# Nanobody variants against a Pleurotus lectin

Target, a lectin from Pleurotus: MSYKFVVRVYQTNTNAFFKPVEASVYKAGTWANNDGEHILLLGYDTSAAIRLDAGSEHVVVFLGNHDKNVWCDIDTDIGGKSSAQLNMQYYDGQARERDRKKFQKSANITNKKARKFNVELVGDPSSHLLTANIIIH

Starting nanobody, numbered sequentially along the chain: DVQLVESGGGLVQPGGSLRLSCAASESLLNIGAMAWYRQGPGEQRELVAVIASDGDAFYADSVKGRFTISRDNAKNMVYLLMSNLRPEDTAVYYCNRGGRRPWGQGTQVTVSS

Predicted structure:
């Protein structure tokens, strides 16, 4: 009945270490940690976010499902907004709703300090089991 | 659970080259990103390179320009081509998904004159 996302993080640089600092779910789901592995159990037609920080740098990754399909997105340089506030923007005609409907299976972004971030979703949406790979440069 | 088996290590002279191989027990299309790590004598394991499912590759600064990570999805293989090897590249090299247990046995690379 639910979707499961196994989240894996790769950090290739040596001048910063990003740590998870916030994890949220829009309407239905839960985040768990199993020996450092982030696992998202997500209900239908909703999404979750995980934020990682290294000092003043941060990245937020969004993972969701809609219409029996899955999507991801990524953002950085988000000012004072929480991951929960940003997650809400994918719904009810708000600013990110079109992005949710794209069903992106990968996304990337570069922050103001020229650091690159990638996310990819892997797996068949019909299995309800996905891997999300987050790559921080 | 995915099993990853490393091979291709050996003894080489400085400036030499080696290609490491990583065989996966499941389809790389279901796995996505794959990475090489290394652990030198008395050192912590460090990430060396990552290749995303679309083939985009990312490198630690210490190996950028000398190492190339690649993947062959049809053969379920990931490779690390190491060129212009230096003594400080001496380490056990591991392929892994996200730096988590279990780790394979790794493959030893020794760069020595």
């Amino acid at each position: 009945m639910s979707y499961k996302f196994v989240v894996r993080v790769y950090q290739t640089n040596t001048n910063a270490f990003f740590k998870p600092v916030e994890a949220s779910v829009y309407k239905a789901g839960t985040w768990a940690n199993n020996d450092g592995e982030h696992i998202l159990l997500l209900g239908y037609d909703t999404s979750a976010a995980i934020r990682l920080d290294a000092g003043s740098e941060h990245v937020v990754v969004f993972l969701g499902n809609h219409d029996k399909n899955v999507w991801c997105d990524i953002d950085t340089d988000i000012g004072g907004k929480s991951s929960a506030q940003l997650n809400m923007q994918y719904y009810d005609g708000q600013a990110r709703e079109r992005d949710r409907k794209k069903f992106q299976k990968s996304a990337n972004i570069t922050n103001k300090k020229a650091r690159k971030f990638n996310v990819e979703l892997v797996g068949d949406p019909s299995s309800h089991l996905l891997t999300a790979n987050i790559i921080i440069h | 659970d995915v099993q990853l088996v490393e091979s291709g290590g050996g003894l080489v002279q400085p400036g030499g080259s080696l290609r490491l191989s990583c065989a996966a027990s499941e389809s790389l299309l279901n796995i996505g990103a794959m990475a090489w790590y290394r652990q030198g004598p008395g050192e912590q394991r460090e990430l060396v390179a990552v290749i995303a499912s679309d083939g985009d590759a990312f490198y630690a600064d210490s190996v950028k320009g000398r190492f190339t990570i690649s993947r062959d999805n049809a053969k379920n293989m990931v490779y690390l081509l190491m060129s212009n090897l230096r003594p400080e590249d001496t380490a056990v090299y591991y392929c892994n998904r996200g730096g988590r247990r279990p780790w394979g046995q790794g493959t030893q690379v020794t760069v020595s004159s």

All structures and outcomes here were predicted by a structural model, and none was verified by experiment.

## 1. G98M in CDR3

The starting nanobody served as the first template, meaning the best design so far. Its G98, which formed a backbone hydrogen bond to the target's Y10, was replaced with methionine.

Computationally, the binder carrying G98M bound very unfavorably compared with the template. The model could not place the variant reliably on the lectin. Glycine lets a backbone approach a surface closely and adopt angles that other residues resist, so methionine may have crowded the site or bent the loop away from Y10. The template was kept.

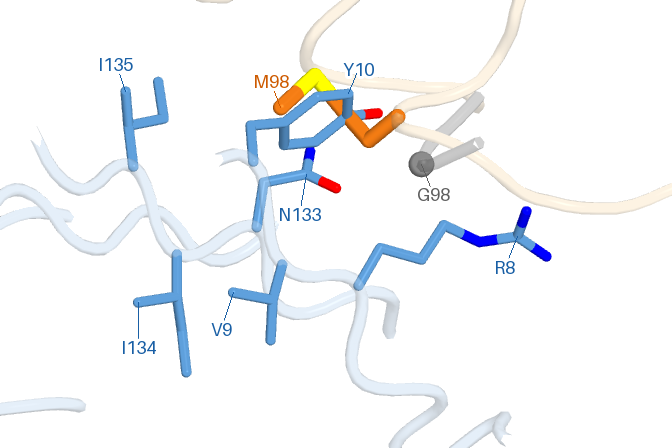
G98M, laid onto the template's pose near target R8, Y10, N133 and I135, with the old side chain in gray, the new one in orange and target residues in blue. These views use one predicted model apiece and draw its polar contacts as dashes; the discussion ignores those that don't recur across predictions.

## 2. Y59F in CDR2 and N96Q in CDR3

This variant combined Y59F, which removed a hydroxyl group, with N96Q, which lengthened an amide side chain. The binder's Y59 had only grazed the target's T12, and its N96 had made no consistent contact with the lectin.

If these replacements were made, binding would probably be severely compromised. No dependable complex emerged, and the sparse original contacts did not explain why. Either residue may have supported the nanobody's own loop structure, but their effects could not be separated. Neither replacement was retained.

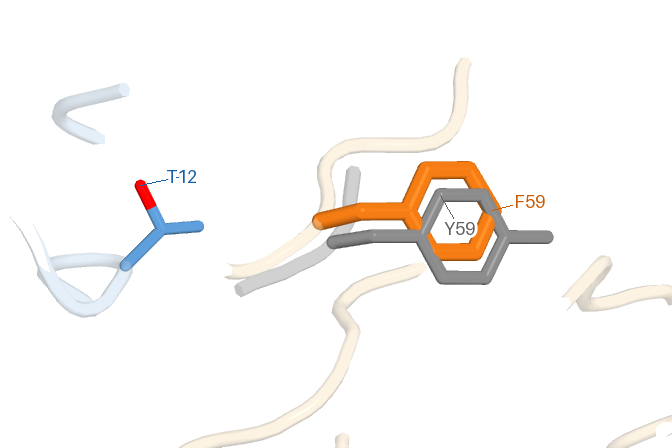
Y59F beside the target's T12.

## 3. G32N in CDR1

The binder's G32 lay in marginal contact with the target's E120, V122 and N133. G32N introduced a polar side chain there.

Relative to the template, G32N seemed in the model to strongly disfavor complex formation. The variant's position on the target was left uncertain. Although asparagine could in principle hydrogen-bond to E120 or N133, there may have been no room for it, or the loop may have needed the flexibility of glycine. G32 stayed.

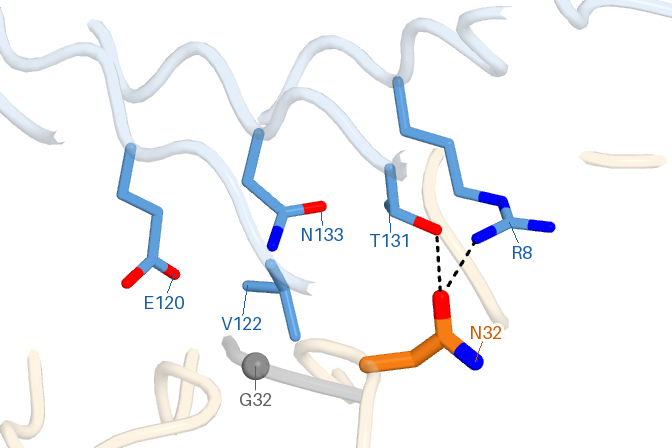
G32N among target residues R8, E120, V122, T131 and N133.

## 4. F58L in CDR2

The aromatic ring of the binder's F58 rested against the target's I135 and H137. F58L exchanged it for a smaller, branched hydrophobic side chain.

The binder carrying F58L was computed to bind favorably compared with the template. L58 kept both contacts and also reached the target's T12. Elsewhere, the binder's D56 gained a salt bridge with target K116, while its L47 lost contact with target Y10. Leucine probably fitted the space among T12, I135 and H137 better than a flat, rigid ring did. This variant became the template.

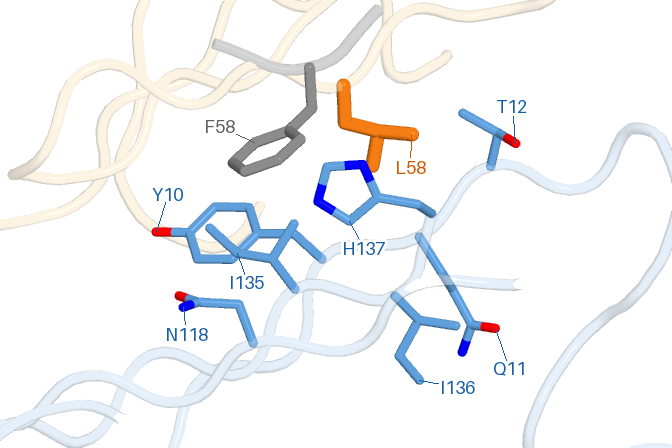
F58L with target residues including T12, I135 and H137.

## 5. A33K in CDR1

The binder's A33 sat against the target's Y10 and N133, and its backbone formed a hydrogen bond to target E120. A33K put a long, positively charged side chain in place of its methyl group.

With A33K, binding would probably be badly compromised. The prediction did not settle on a trustworthy arrangement of the two proteins. A salt bridge to E120 might look available, but the space that held a methyl group was likely too tight for lysine and a poor place to bury a charge. The template did not change.

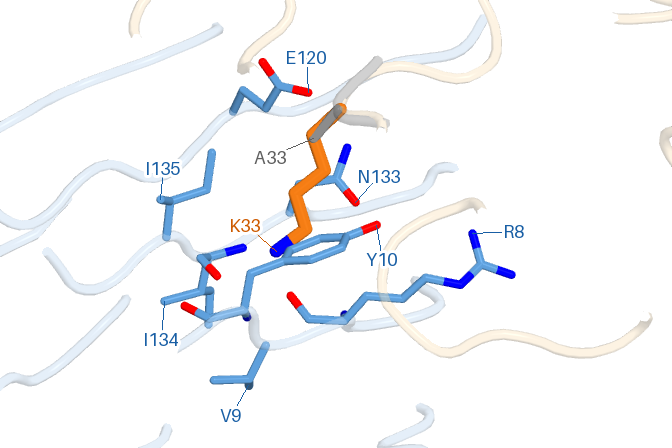
A33K, laid onto the template's pose near target Y10, E120 and N133.

## 6. L29F in CDR1 and A52N in CDR2

L29F enlarged a binder residue that just brushed the target's V122. A52N added an amide at a position that lightly touched target N118, E120 and I135.

Relative to the template, the pair was predicted to favor complex formation. F29 still only brushed V122, whereas N52 formed a hydrogen bond to N118 and settled against E120 and I135. The binder's L47 also regained contact with target Y10. A modest polar side chain plausibly suited this partly polar patch, but neither replacement was tested alone, so the gain belonged to the pair. Both were carried into the new template.

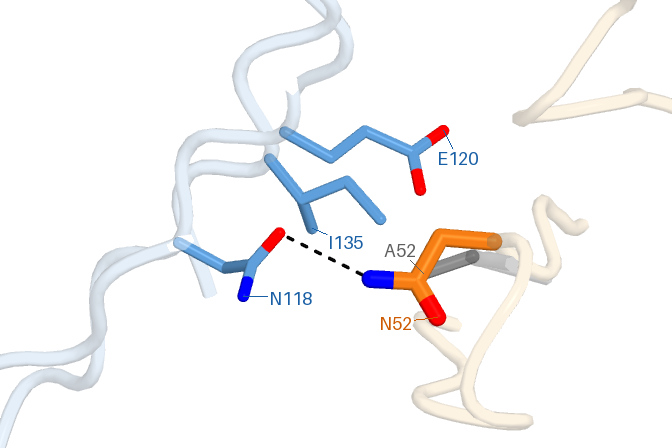
A52N beside the target's N118, E120 and I135.

## 7. D54N in CDR2

The binder's D54 made only glancing contact with the target's S106. D54N removed its negative charge while preserving its approximate shape.

Computationally, the binder carrying D54N bound unfavorably compared with the template. N54 made faint contact with S106 and also with target E120, and the contacts offered no clear explanation. The carboxylate may have been the better hydrogen-bond acceptor for serine, or may have helped shape the CDR2 turn. D54 was kept.

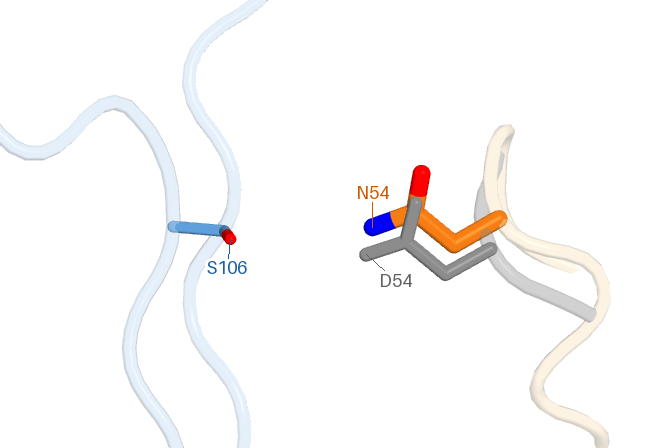
D54N next to the target's S106.

## 8. D56A in CDR2

In the template at this stage, the binder's D56 formed a hydrogen bond to the target's H137. D56A cut its side chain back to a methyl group.

If D56A were made, binding would probably be greatly compromised. A56 had no lasting contact with the lectin. The binder's L47 picked up target T12, while its R100 lost a hydrogen bond to the backbone of target G36. The likeliest cause of the decline was the missing carboxylate, which had suited a polar area containing the target's H137, N118 and K116. The replacement was dropped.

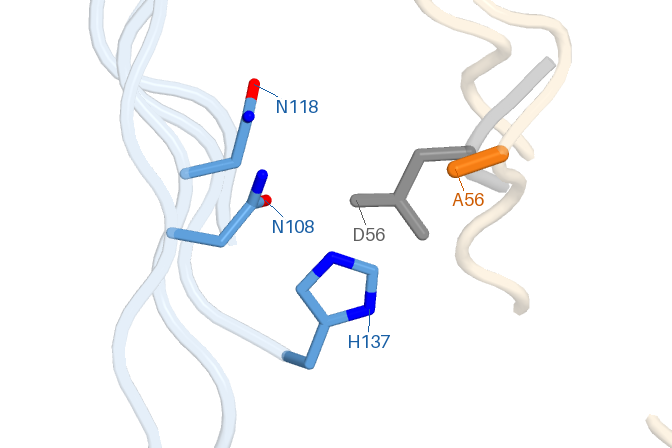
D56A near the target's N108, N118 and H137.

## 9. R100W in CDR3

The binder's R100 formed a hydrogen bond to the backbone of target G36 and lay against target E37. R100W substituted a bulky, neutral aromatic side chain.

Relative to the template, R100W seemed to disfavor the modelled complex. W100 spread over the target's D35, G36 and E37, but the hydrogen bond was gone. This acidic stretch probably preferred a positively charged hydrogen-bond donor to broader nonpolar coverage. Arginine remained in the template.

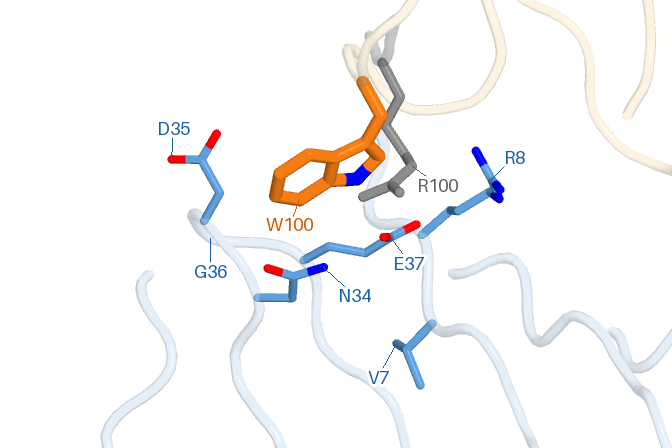
R100W near target residues including R8, D35, G36 and E37.

## 10. S53H in CDR2

The binder's S53 was hydrogen-bonded to the target's E120 through both its backbone and its side chain. S53H replaced the small hydroxyl side chain with one bearing an imidazole ring.

In the prediction, the binder carrying S53H bound unfavorably compared with the template. H53 preserved only the backbone bond. The binder's R100 also shifted, trading its bond to the backbone of target G36 for a backbone hydrogen bond and a salt bridge with target D35. Serine was probably the right length to donate to E120, whereas histidine held its donor groups too far out. S53 was retained.

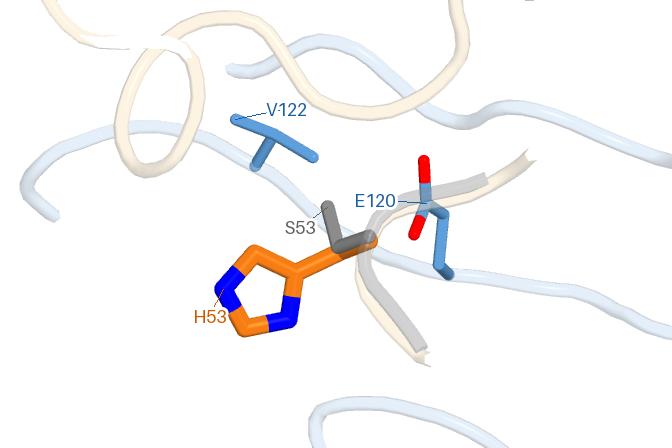
S53H beside the target's E120 and V122.

## 11. M34V in CDR1

The binder's M34 had no persistent contact with the lectin, although its neighbors A33 and A35 both lay against target Y10. M34V introduced a shorter, beta-branched side chain.

If M34V were made, binding would probably be improved. V34 likewise stayed clear of the target, so direct contacts did not account for the gain. This position usually points into a nanobody's core, and valine may have steadied the strand that presents A33 and A35. The variant became the template.

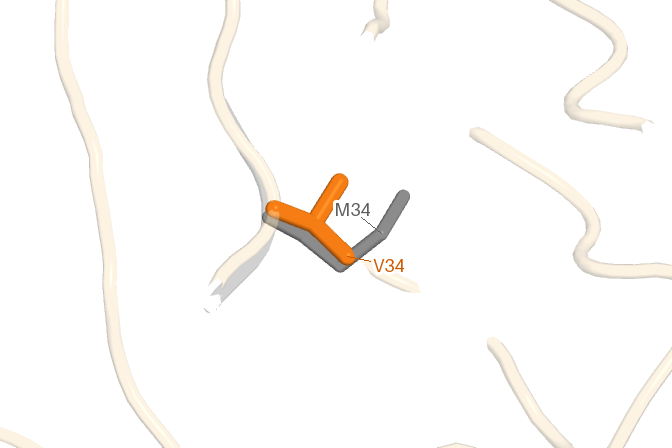
M34V, with no target residue close enough to be drawn.

## 12. V50L and N52R in CDR2

The binder's V50 nestled against the target's Y10 and I135, and its N52 against target E120 and I135. V50L and N52R enlarged both side chains, with the latter adding a positive charge.

Relative to the template, the pair was predicted to strongly disfavor complex formation. The model produced no credible binding mode. Position 52 had accommodated alanine and asparagine, but arginine may have been too long despite the nearby acid. Leucine could equally have overfilled the space at Y10 and I135. The cause could not be assigned, and both replacements were discarded.

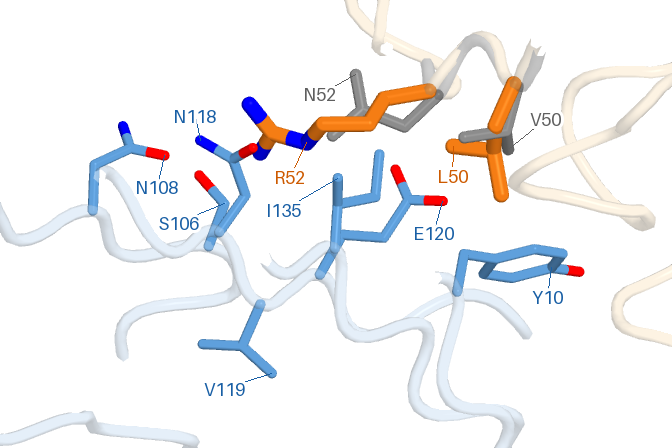
V50L and N52R, laid onto the template's pose near target Y10, N118, E120 and I135.

## 13. L58F in CDR2

The binder's L58 now contacted the target's Q11, T12, I135 and H137. L58F restored the original phenylalanine in the presence of F29, V34 and N52.

Computationally, the binder carrying L58F bound unfavorably compared with the template. F58 held I135 and H137 but lost Q11 and T12. The binder's N52 drew away from target E120 and I135, and its L47 moved from target Q11 to T12. New backbone hydrogen bonds, from binder A33 to target Y10 and from binder R97 to target R8, apparently did not compensate. As in variant 4, leucine seemed to fit better than the ring, and it stayed.

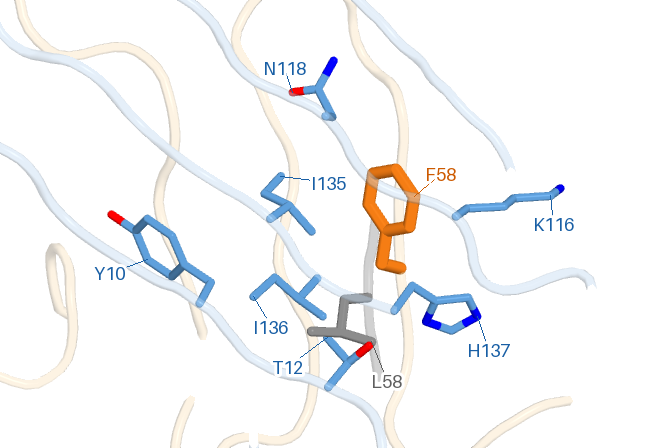
L58F with target residues including Y10, T12, I135 and H137.

## 14. R97D in CDR3

The binder's R97 lay against the target's R8, bringing like charges close together. R97D reversed the binder's charge there and shortened the side chain.

Were R97D made, binding would probably be compromised. D97 only skimmed target R8 and Y10 and formed no salt bridge. The binder's R100 left target E37 to lie against R8 and hydrogen-bond to target T131. Its R101 lost a salt bridge with target D35, and its L47 lost contact with target Q11. Arginines can stack despite their charge, and removing that contact may have loosened the hold of CDR3 on the acidic stretch. R97 was kept.

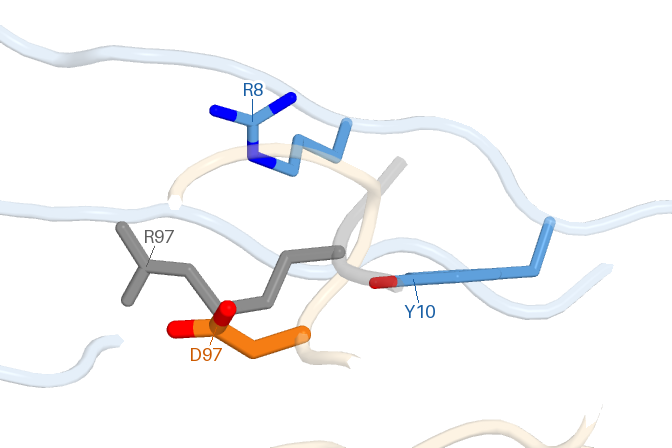
R97D beside the target's R8 and Y10.

## 15. L58T in CDR2

L58T placed a smaller, hydroxyl-bearing side chain where the binder's leucine touched the target's Q11, T12, I135 and H137.

Relative to the template, L58T seemed in the model to disfavor complex formation. T58 kept I135 and H137 and formed a hydrogen bond to T12, but no longer reached Q11. The binder's L47 and the backbone of its Y59 also engaged T12. The new hydrogen bonds probably did not repay the loss of nonpolar bulk. With phenylalanine also less favorable, the site appeared to prefer a medium-sized aliphatic side chain, and L58 remained.

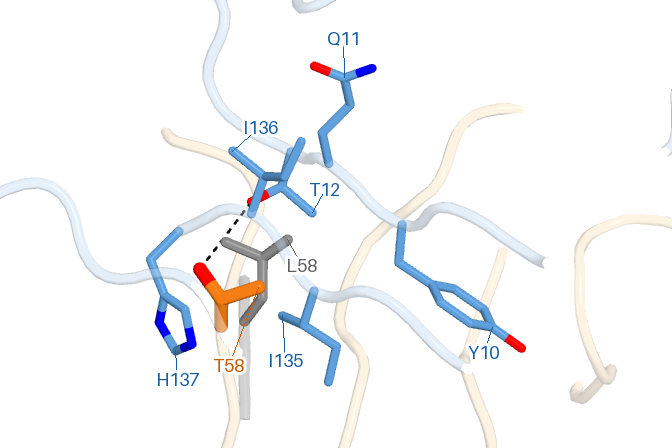
L58T with target residues including Q11, T12, I135 and H137.

## The final design

The best design overall was variant 11: DVQLVESGGGLVQPGGSLRLSCAASESLFNIGAVAWYRQGPGEQRELVAVINSDGDALYADSVKGRFTISRDNAKNMVYLLMSNLRPEDTAVYYCNRGGRRPWGQGTQVTVSS

It carried L29F, M34V, A52N and F58L. It was predicted to bind far more favorably than the starting nanobody, and its interface was modelled with confidence.

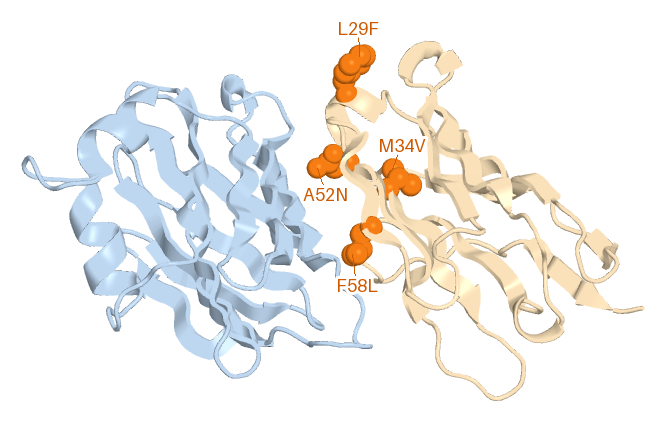
The final complex, with the target in pale blue, the binder in pale orange and the side chains that differ from the start as orange spheres.

## What the predictions favored against this lectin

The interface centered on the target's Y10 and I135. The binder's A33, A35, L47 and V50 surrounded Y10, and the backbone of its G98 formed a hydrogen bond to that tyrosine. Its V50, N52 and L58 covered I135. The predictions favored compact residues in this region, with glycine at binder positions 32 and 98, alanine at 33 and leucine at 58. They also favored valine at 34, away from the target, and F29 with N52 as a pair.

Around this center, the predictions favored short polar side chains in CDR2, with the binder's S53 bonded to target E120, D54 to S106 and D56 to N118. The partner of D56 varied among models, but removing its carboxylate was very costly. The framework's D61 added a hydrogen bond to target T14, though it was never varied. In CDR3, the final model had R97 against target R8, and salt bridges from R100 to target E37 and from R101 to target D35. Arginine fared better than the alternatives tried at 97 and 100.

The predictions argued against adding bulk at binder positions 32, 33 and 98, enlarging 50 and 52 together, and combining Y59F with N96Q. They also argued against giving up the polar side chains of S53, D54 and D56 for the alternatives tried. Matching charges was a poor guide on its own, since variants with a basic residue near target E120 or an acid near target R8 all fared worse than their templates.